Side-chain changes in a minibinder against a Marinococcus PTS sugar transporter subunit IIA

The binder covers a helical face of subunit IIA of a Marinococcus PTS sugar transporter, along with the neighbouring loops. This surface mixes nonpolar side chains with histidines, amides and acids. All structures and binding effects described here are computational predictions, not measurements.

Target sequence: MKFLPEEMINVQHPVSSPEEAIRAAGDLLEKEKTISSSYIQAMVEAYISQGAYFVLAPGVAVPHARPQDGALESAISFVQLEEPVVFGHSTNDPVTLVFGLSAASNDEHLHILQKLTMLLNDPSTIEHMKKAQNVEDIKKIIQRSGMKK

Starting binder sequence: SKEAQAKRFINFFYREIMRMPTYDEVIKSKKRLKEFIDEISKEFDVEIPDEFVKNLLDKVDKRIEELEQ

Predicted structure:
């Protein structure tokens, strides 16, 4: 499991669409070999066909695909968007924080999602992540949350 | 608020379970949902309303019955 390693964190990342935001999060997962390129395409297609179902909370999206779409290892990547993006969610738009999620099984999917929600349990954590200026700010937030990985 | 955040996370977890296609996946995931609710309640130091929990679990049970074919 690769849970928010420094190499999978981008801060103040510019995008012009939801699809670009999804691909940015997927590119980090692929760079670290936790997914194949087919998984990125599946994440984008899931958004196109099903809409913004993966917008977890105000400002927070968790794009993902199915394990069989090309997940190689359980992982979470993170992209803080330079400007908020409207994904089309009824109540949680706009999105600033994008967590790409991969998992090799449905049980691992629920497990890593649970781990992410424990990181985000305090609403101030989300606000601090939105204001982050660099990767080091994100690392400090993760460390203070008790996620010692 | 912490309760509102906890409910969002529980609802998201519930919706992920409801997207699973098979009886076996949903049955296993019902246990995970119960565990997740307990863990979030403890970690967030909040009480999740019994009615909210019952409503979600009843919907999961209905989904299980539909898949039991």
């Amino acid at each position: 499991m690769k849970f928010l390693p420094e190499e999978m964190i981008n801060v103040q990342h510019p995008v012009s669409s939801p699809e670009e935001a999804i691909r940015a999060a997927g590119d980090l997962l692929e760079k670290e070999k936790t997914i194949s390129s087919s998984y990125i395409q599946a994440m984008v297609e899931a958004y196109i066909s099903q809409g913004a179902y993966f917008v977890l909370a105000p400002g927070v999206a968790v794009p993902h695909a199915r394990p069989q779409d090309g997940a190689l290892e359980s992982a979470i990547s993170f992209v803080q968007l330079e400007e908020p993006v409207v994904f089309g969610h009824s109540t949680n738009d706009p999105v600033t924080l994008v967590f790409g999620l991969s998992a090799a099984s449905n049980d691992e999917h629920l497990h890593i999602l649970q781990k992410l929600t424990m990181l985000l349990n305090d609403p101030s954590t989300i606000e601090h992540m939105k204001k982050a200026q660099n990767v080091e700010d994100i690392k400090k937030i993760i460390q203070r949350s008790g996620m010692k990985k | 608020s912490k309760e509102a955040q906890a409910k969002r996370f529980i609802n998201f977890f519930y919706r992920e379970i409801m997207r699973m296609p098979t009886y076996d996946e949903v049955i296993k995931s019902k246990k995970r949902l119960k565990e997740f609710i307990d863990e979030i309640s403890k970690e967030f130091d909040v009480e999740i309303p019994d009615e909210f929990v019952k409503n979600l679990l009843d919907k999961v049970d209905k989904r299980i019955e539909e898949l039991e074919q």

The 69-residue binder meets the target through its first helix, its second helix and the loop between them. All changes are to the binder. Each variant is made from and compared with the best design so far, initially the starting sequence.

The first variant changes arginine 8 to glycine and phenylalanine 9 to asparagine in the first helix, and arginine 32 to lysine in the second. Predicted affinity falls sharply. Gly8 gives up the packing against target Ala57 and Pro58, while Asn9 keeps target Thr117 but loses Leu56 and Leu120. Lys32 lacks the arginine's salt bridge to target Asp107, although binder Lys28 forms one instead. Lost nonpolar packing may contribute, but the effects cannot be separated here.

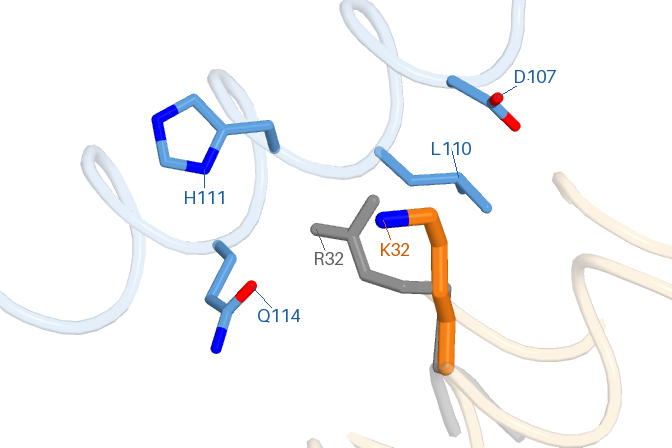
Arginine 32 to lysine near target Asp107 and Leu110, with the old side chain gray, the new one orange and target residues blue. Throughout, dashed lines are the polar contacts of just the one model drawn; the description keeps to bonds found in a majority of the models.

Changing glutamate 16 to phenylalanine, in the first helix, greatly reduces predicted binding. The glutamate hydrogen bonds to target His64 and His109, which a phenyl ring cannot do. The variant has no reliably modelled binding position, so its contacts are unknown.

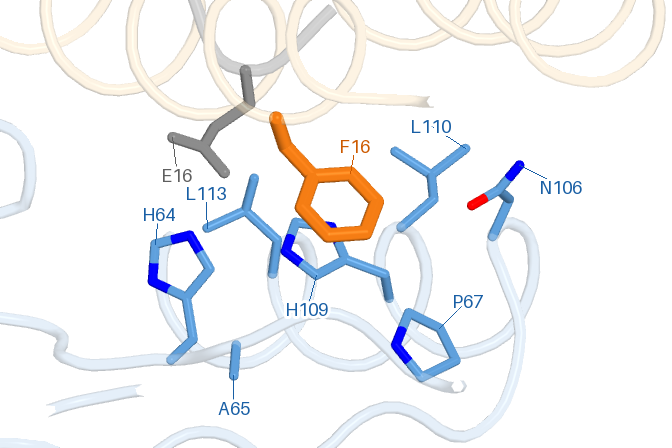
Glutamate 16 to phenylalanine near target His64 and His109.

Together, glutamate 16 to threonine, isoleucine 17 to methionine and arginine 32 to histidine are expected to reduce affinity markedly. The short Thr16 hydrogen bonds to target His109 but no longer to His64. Met17 loses the isoleucine's packing on target Leu110, and His32 keeps a hydrogen bond to target Asp107 without the salt bridge.

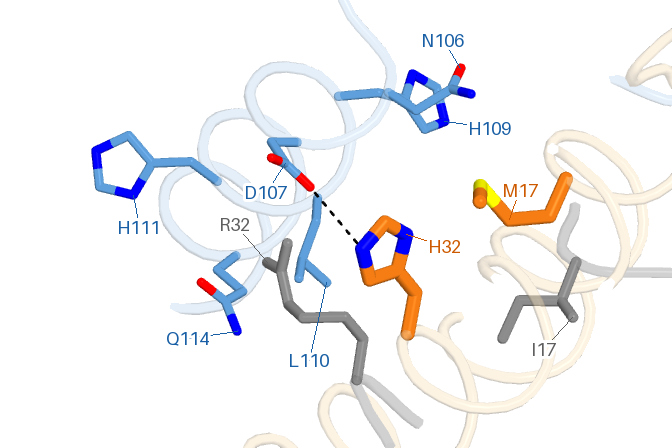
Arginine 32 to histidine and isoleucine 17 to methionine near target Asp107, His109 and Leu110.

The next variant changes methionine 20 to phenylalanine in the loop, with glutamate 25 to aspartate and glutamate 43 to glutamine in the second helix. Predicted binding is improved. Phe20 offers a broader, stiffer side chain to the same target residues, Asn106 and Leu110. Asp25 retains the hydrogen bond to target Asn106 and also packs against it, while Gln43 stays on target Met118 and adds a hydrogen bond to Asn121. None can be credited alone, and all three are carried forward.

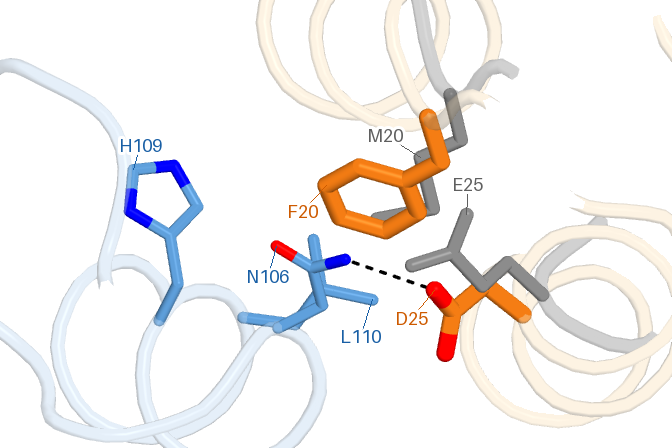
Methionine 20 to phenylalanine and glutamate 25 to aspartate near target Asn106 and Leu110.

With glutamate 16 to methionine, arginine 19 to alanine and glutamate 39 to aspartate, predicted affinity falls steeply. Met16 makes nonpolar contacts in place of the hydrogen bonds to the target histidines. Ala19, in the first helix, loses the arginine's hydrogen bonds to target Gln50 and Tyr53. Asp39, in the second, trades packing on target Met118 for a hydrogen bond to Gln114, and the binder as a whole shifts.

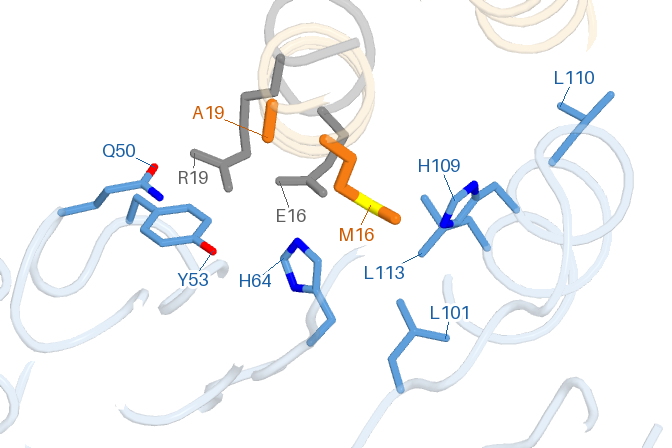
Glutamate 16 to methionine and arginine 19 to alanine near target Gln50, Tyr53, His64 and His109.

Phenylalanine 9 to tryptophan, paired with isoleucine 17 to leucine, leaves predicted binding much reduced. Trp9 still meets target Leu56, Thr117 and Leu120, but Leu17 only grazes Leu110. Binder Arg8 also leaves target Ala57 and Pro58, which suggests that the larger ring or the altered branching disturbs the seating of the first helix.

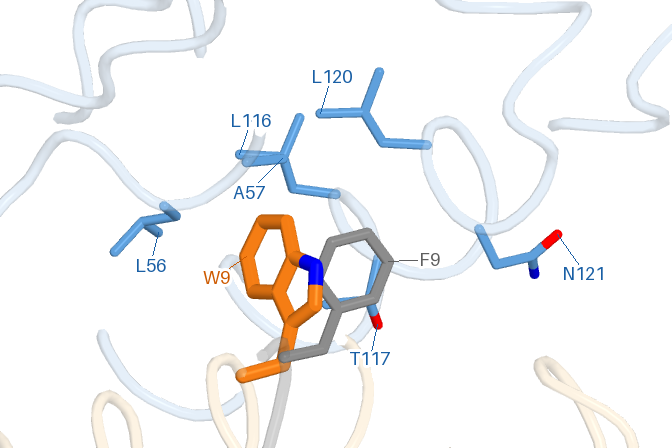
Phenylalanine 9 to tryptophan near target Leu56, Thr117 and Leu120.

Changing phenylalanine 13 to methionine and glutamate 16 to isoleucine, both in the first helix, is expected to reduce affinity greatly. Met13 preserves the packing on target Leu110 and Leu113. Ile16 rests against target His109 but cannot hydrogen bond to the histidines, making it the likelier cause.

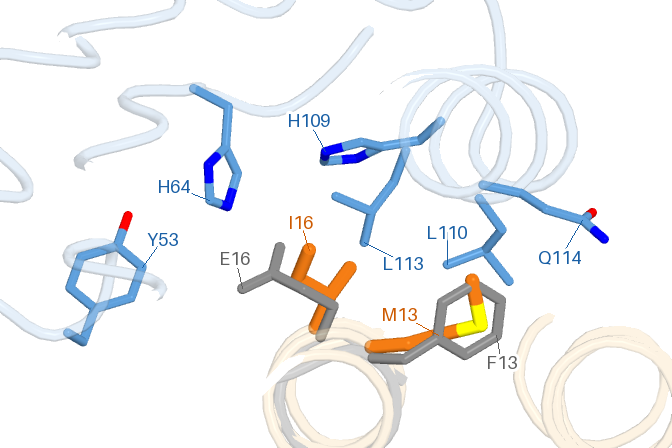
Glutamate 16 to isoleucine and phenylalanine 13 to methionine near target His64, His109, Leu110 and Leu113.

When phenylalanine 20 is changed to glutamate, predicted affinity falls a long way. The ring packs on target Asn106 and Leu110, whereas the glutamate hardly reaches them. This loop position appears to need a nonpolar side chain to cover the leucine.

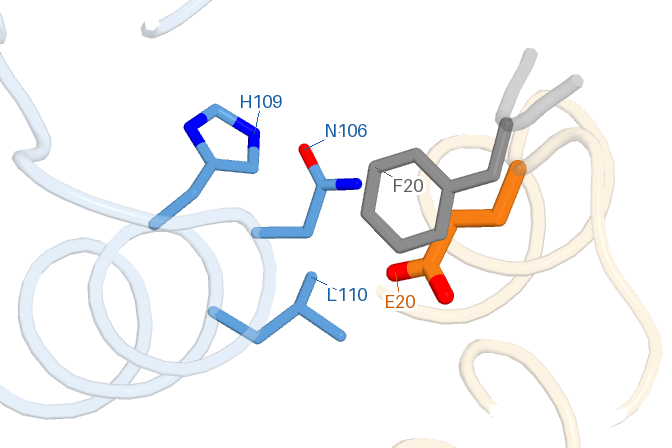
Phenylalanine 20 to glutamate near target Asn106 and Leu110.

Phenylalanine 12 to aspartate, in the first helix, also greatly reduces predicted binding. Of the phenylalanine's target partners, Phe54, Leu56 and Leu113, only Leu56 remains, and binder Arg8 and Phe9 lose packing too. A small charged group is probably a poor match for this hydrophobic patch.

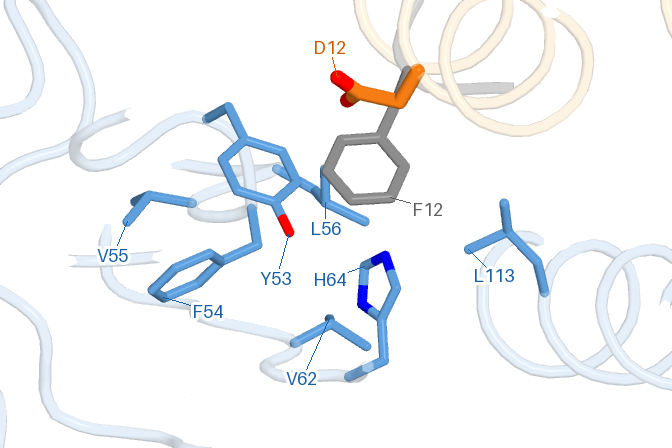
Phenylalanine 12 to aspartate near target Phe54, Leu56 and Leu113.

After isoleucine 40 is changed to aspartate in the second helix, predicted binding is essentially unchanged. The isoleucine only brushes target Met118 and the aspartate makes no lasting contact, so there seems little to lose. Ile40 is retained.

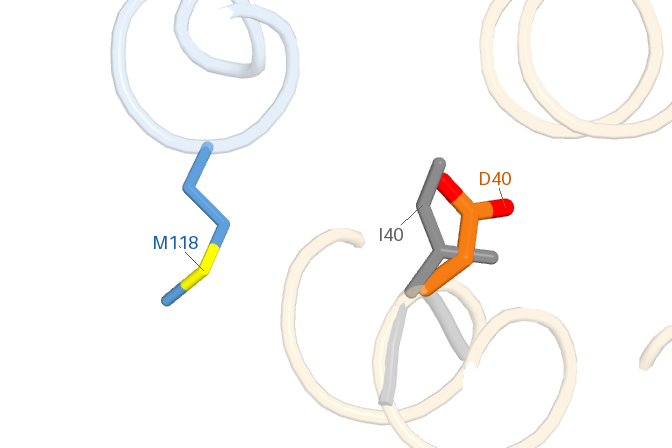
Isoleucine 40 to aspartate near target Met118.

Changing phenylalanine 36 to leucine, also in the second helix, lowers predicted affinity. The ring lies against target Gln114, Thr117 and Met118, which leucine scarcely touches. Nonpolar character without the ring's reach appears insufficient.

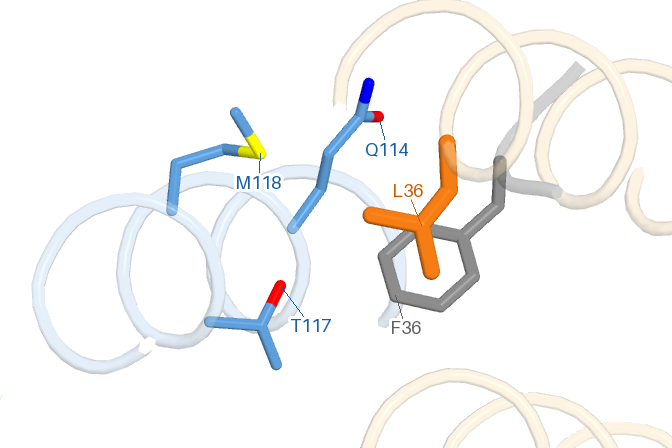
Phenylalanine 36 to leucine near target Gln114, Thr117 and Met118.

Arginine 19 to tryptophan with phenylalanine 44 to tyrosine is expected to reduce affinity substantially. Trp19 abandons target Gln50 and Tyr53 to pack on Arg66. In the second helix, Tyr44 adds hydrogen bonds to the phenylalanine's packing on target Asn121. The lost arginine contacts may outweigh these, although the tyrosine could itself be unfavorable.

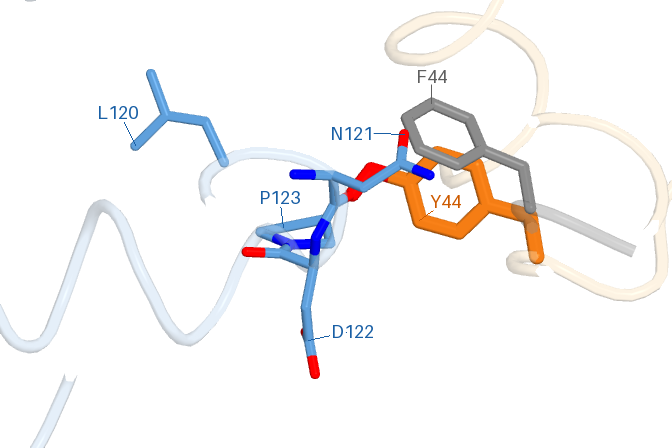
Phenylalanine 44 to tyrosine near target Asn121.

For phenylalanine 12 to isoleucine, arginine 19 to asparagine and aspartate 25 to asparagine, predicted binding is strongly reduced. The changes remove the ring from the hydrophobic patch, shorten the side chain that reaches target Gln50 and Tyr53, and neutralize the partner of target Asn106. No dependable bound arrangement emerges to show which matters most.

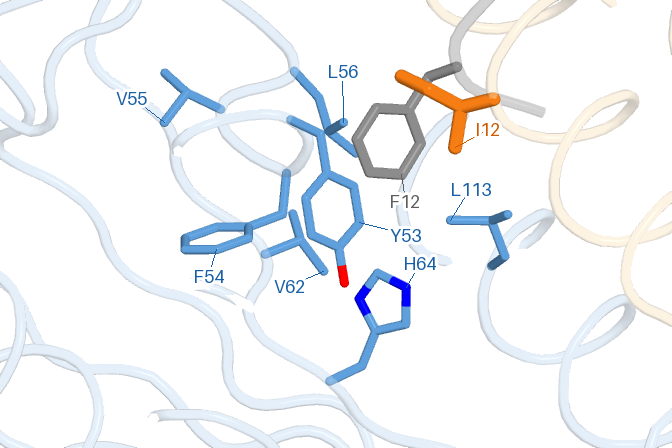
Phenylalanine 12 to isoleucine near target Phe54, Leu56 and Leu113.

On changing phenylalanine 44 to alanine, predicted affinity rises. Alanine gives up most of the packing on target Asn121, but binder Phe9 now reaches that residue, and binder Phe13 and Glu39 regain contact with target Gln114. Removing the bulky ring may let the helices settle more favorably. Ala44 joins the best design so far.

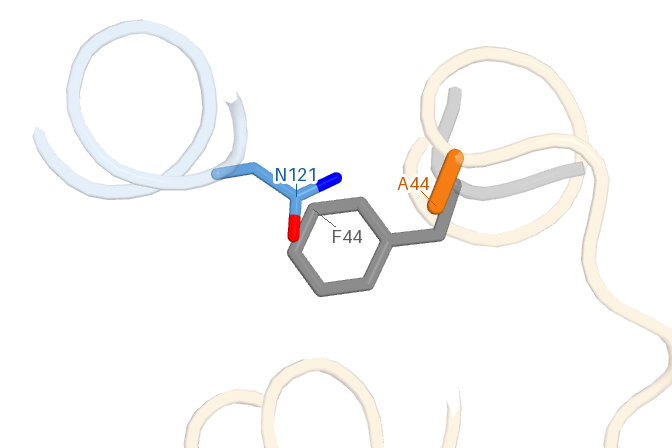
Phenylalanine 44 to alanine near target Asn121.

Glutamine 5 to leucine and phenylalanine 13 to tyrosine, both in the first helix, are together expected to enhance affinity. Where the glutamine makes only glancing contacts, Leu5 packs on target Asn121, Asp122, Pro123 and Ile126. Tyr13 keeps target Leu110 and Leu113 but loses Gln114, and binder Arg8 gains a hydrogen bond to target Asn92. Leucine suits the nonpolar proline and isoleucine, though its effect is not isolated. Both changes are kept.

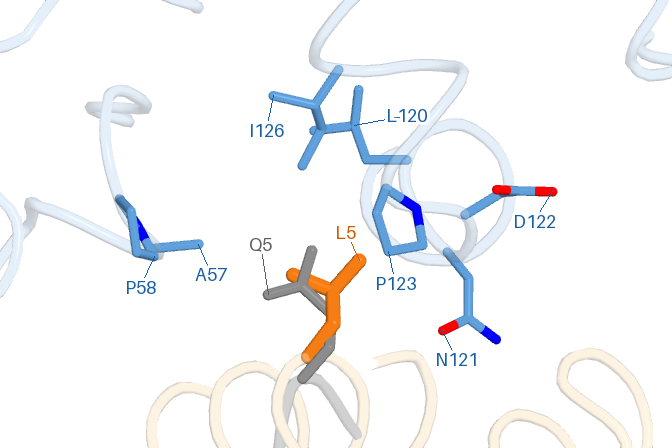
Glutamine 5 to leucine near target Asn121, Asp122, Pro123 and Ile126.

With phenylalanine 12 to asparagine and glutamate 16 to alanine, predicted affinity falls heavily. Asn12 hydrogen bonds to the backbone of target Leu56 but loses Phe54 and Leu113, and Ala16 cannot bond to the target histidines. The new hydrogen bond seems a poor exchange for these losses.

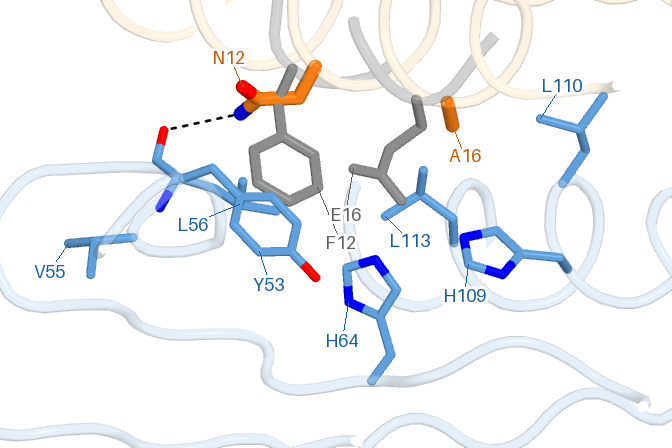
Phenylalanine 12 to asparagine and glutamate 16 to alanine near target Leu56, His64, His109 and Leu113.

Combining phenylalanine 12 to tyrosine, arginine 32 to tyrosine and glutamate 39 to phenylalanine leaves predicted binding greatly reduced. Tyr12 keeps the phenylalanine's partners, and Phe39 packs on target Gln114 as well as Met118. Tyr32 loses the salt bridge to target Asp107, binder Lys28 again forming one, and binder Ile40 loses its contacts. A hydroxyl in the hydrophobic patch or a displaced second helix might be responsible, but the contacts do not settle this.

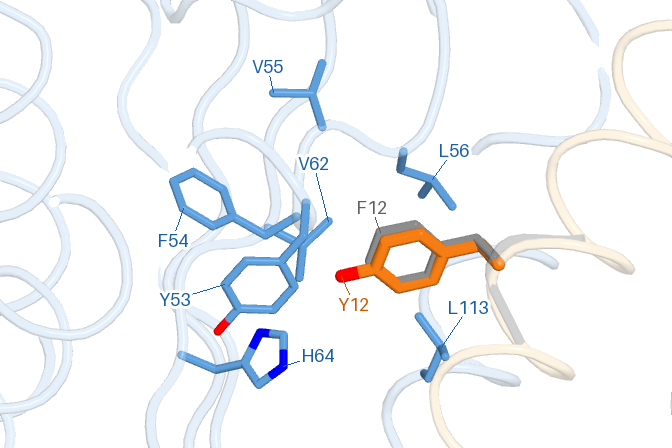
Phenylalanine 12 to tyrosine near target Phe54, Leu56 and Leu113.

Arginine 32 to lysine, now on its own, leaves predicted affinity about the same. Lysine preserves the salt bridge to target Asp107 while losing the packing on Leu110, suggesting that either positive side chain serves. It also points to positions 8 and 9 as the source of the first variant's predicted loss, although the background differs. Arg32 is retained.

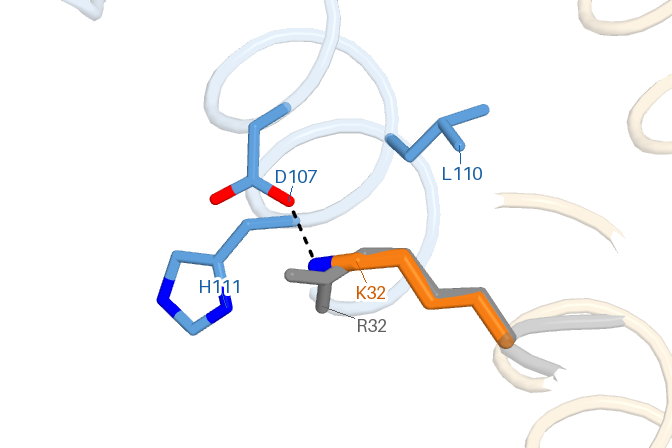
Arginine 32 to lysine near target Asp107 and Leu110.

The best design overall carries glutamine 5 to leucine, phenylalanine 13 to tyrosine, methionine 20 to phenylalanine, glutamate 25 to aspartate, glutamate 43 to glutamine and phenylalanine 44 to alanine. Its predicted binding is greatly improved over the start, and its interface is modelled with confidence.

Final binder sequence: SKEALAKRFINFYYREIMRFPTYDDVIKSKKRLKEFIDEISKQADVEIPDEFVKNLLDKVDKRIEELEQ

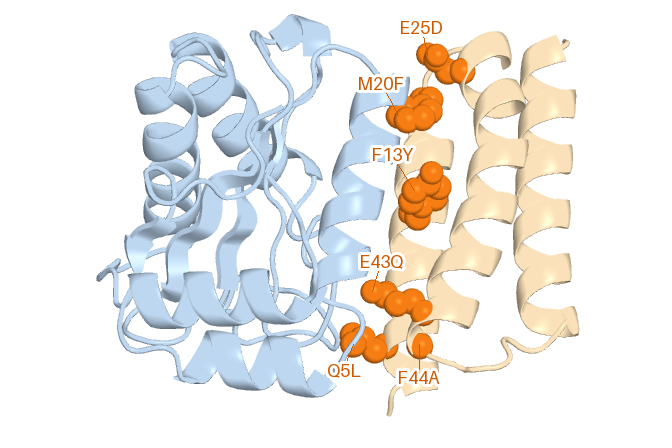
The final complex, with the target pale blue, the binder pale orange and side chains that differ from the start as orange spheres.

The predictions favor a binder that covers the target's nonpolar surface with well-fitted side chains. The clearest cases are Phe12 on target Phe54, Leu56 and Leu113, Phe20 on target Asn106 and Leu110, and Phe36 on target Gln114 and Thr117. Leu5, Phe9, Tyr13 and Ile17 extend this packing, though their support comes from combined changes.

Among polar positions, the predictions favor Glu16 against target His64 and His109, as every variant replacing it has much lower predicted affinity. With less direct evidence, they favor Arg8 by target Ala57 and Pro58, Arg19 at target Gln50 and Tyr53, arginine or lysine at 32 opposite target Asp107, and Asp25 and Gln43 as hydrogen-bond partners for target Asn106 and Asn121. Position 40 tolerates aspartate in the background tested, and position 44 does better small. The predictions argue against acids at 12 or 20, a smaller side chain at 36, a bulky ring at 44 and any nonpolar replacement for Glu16.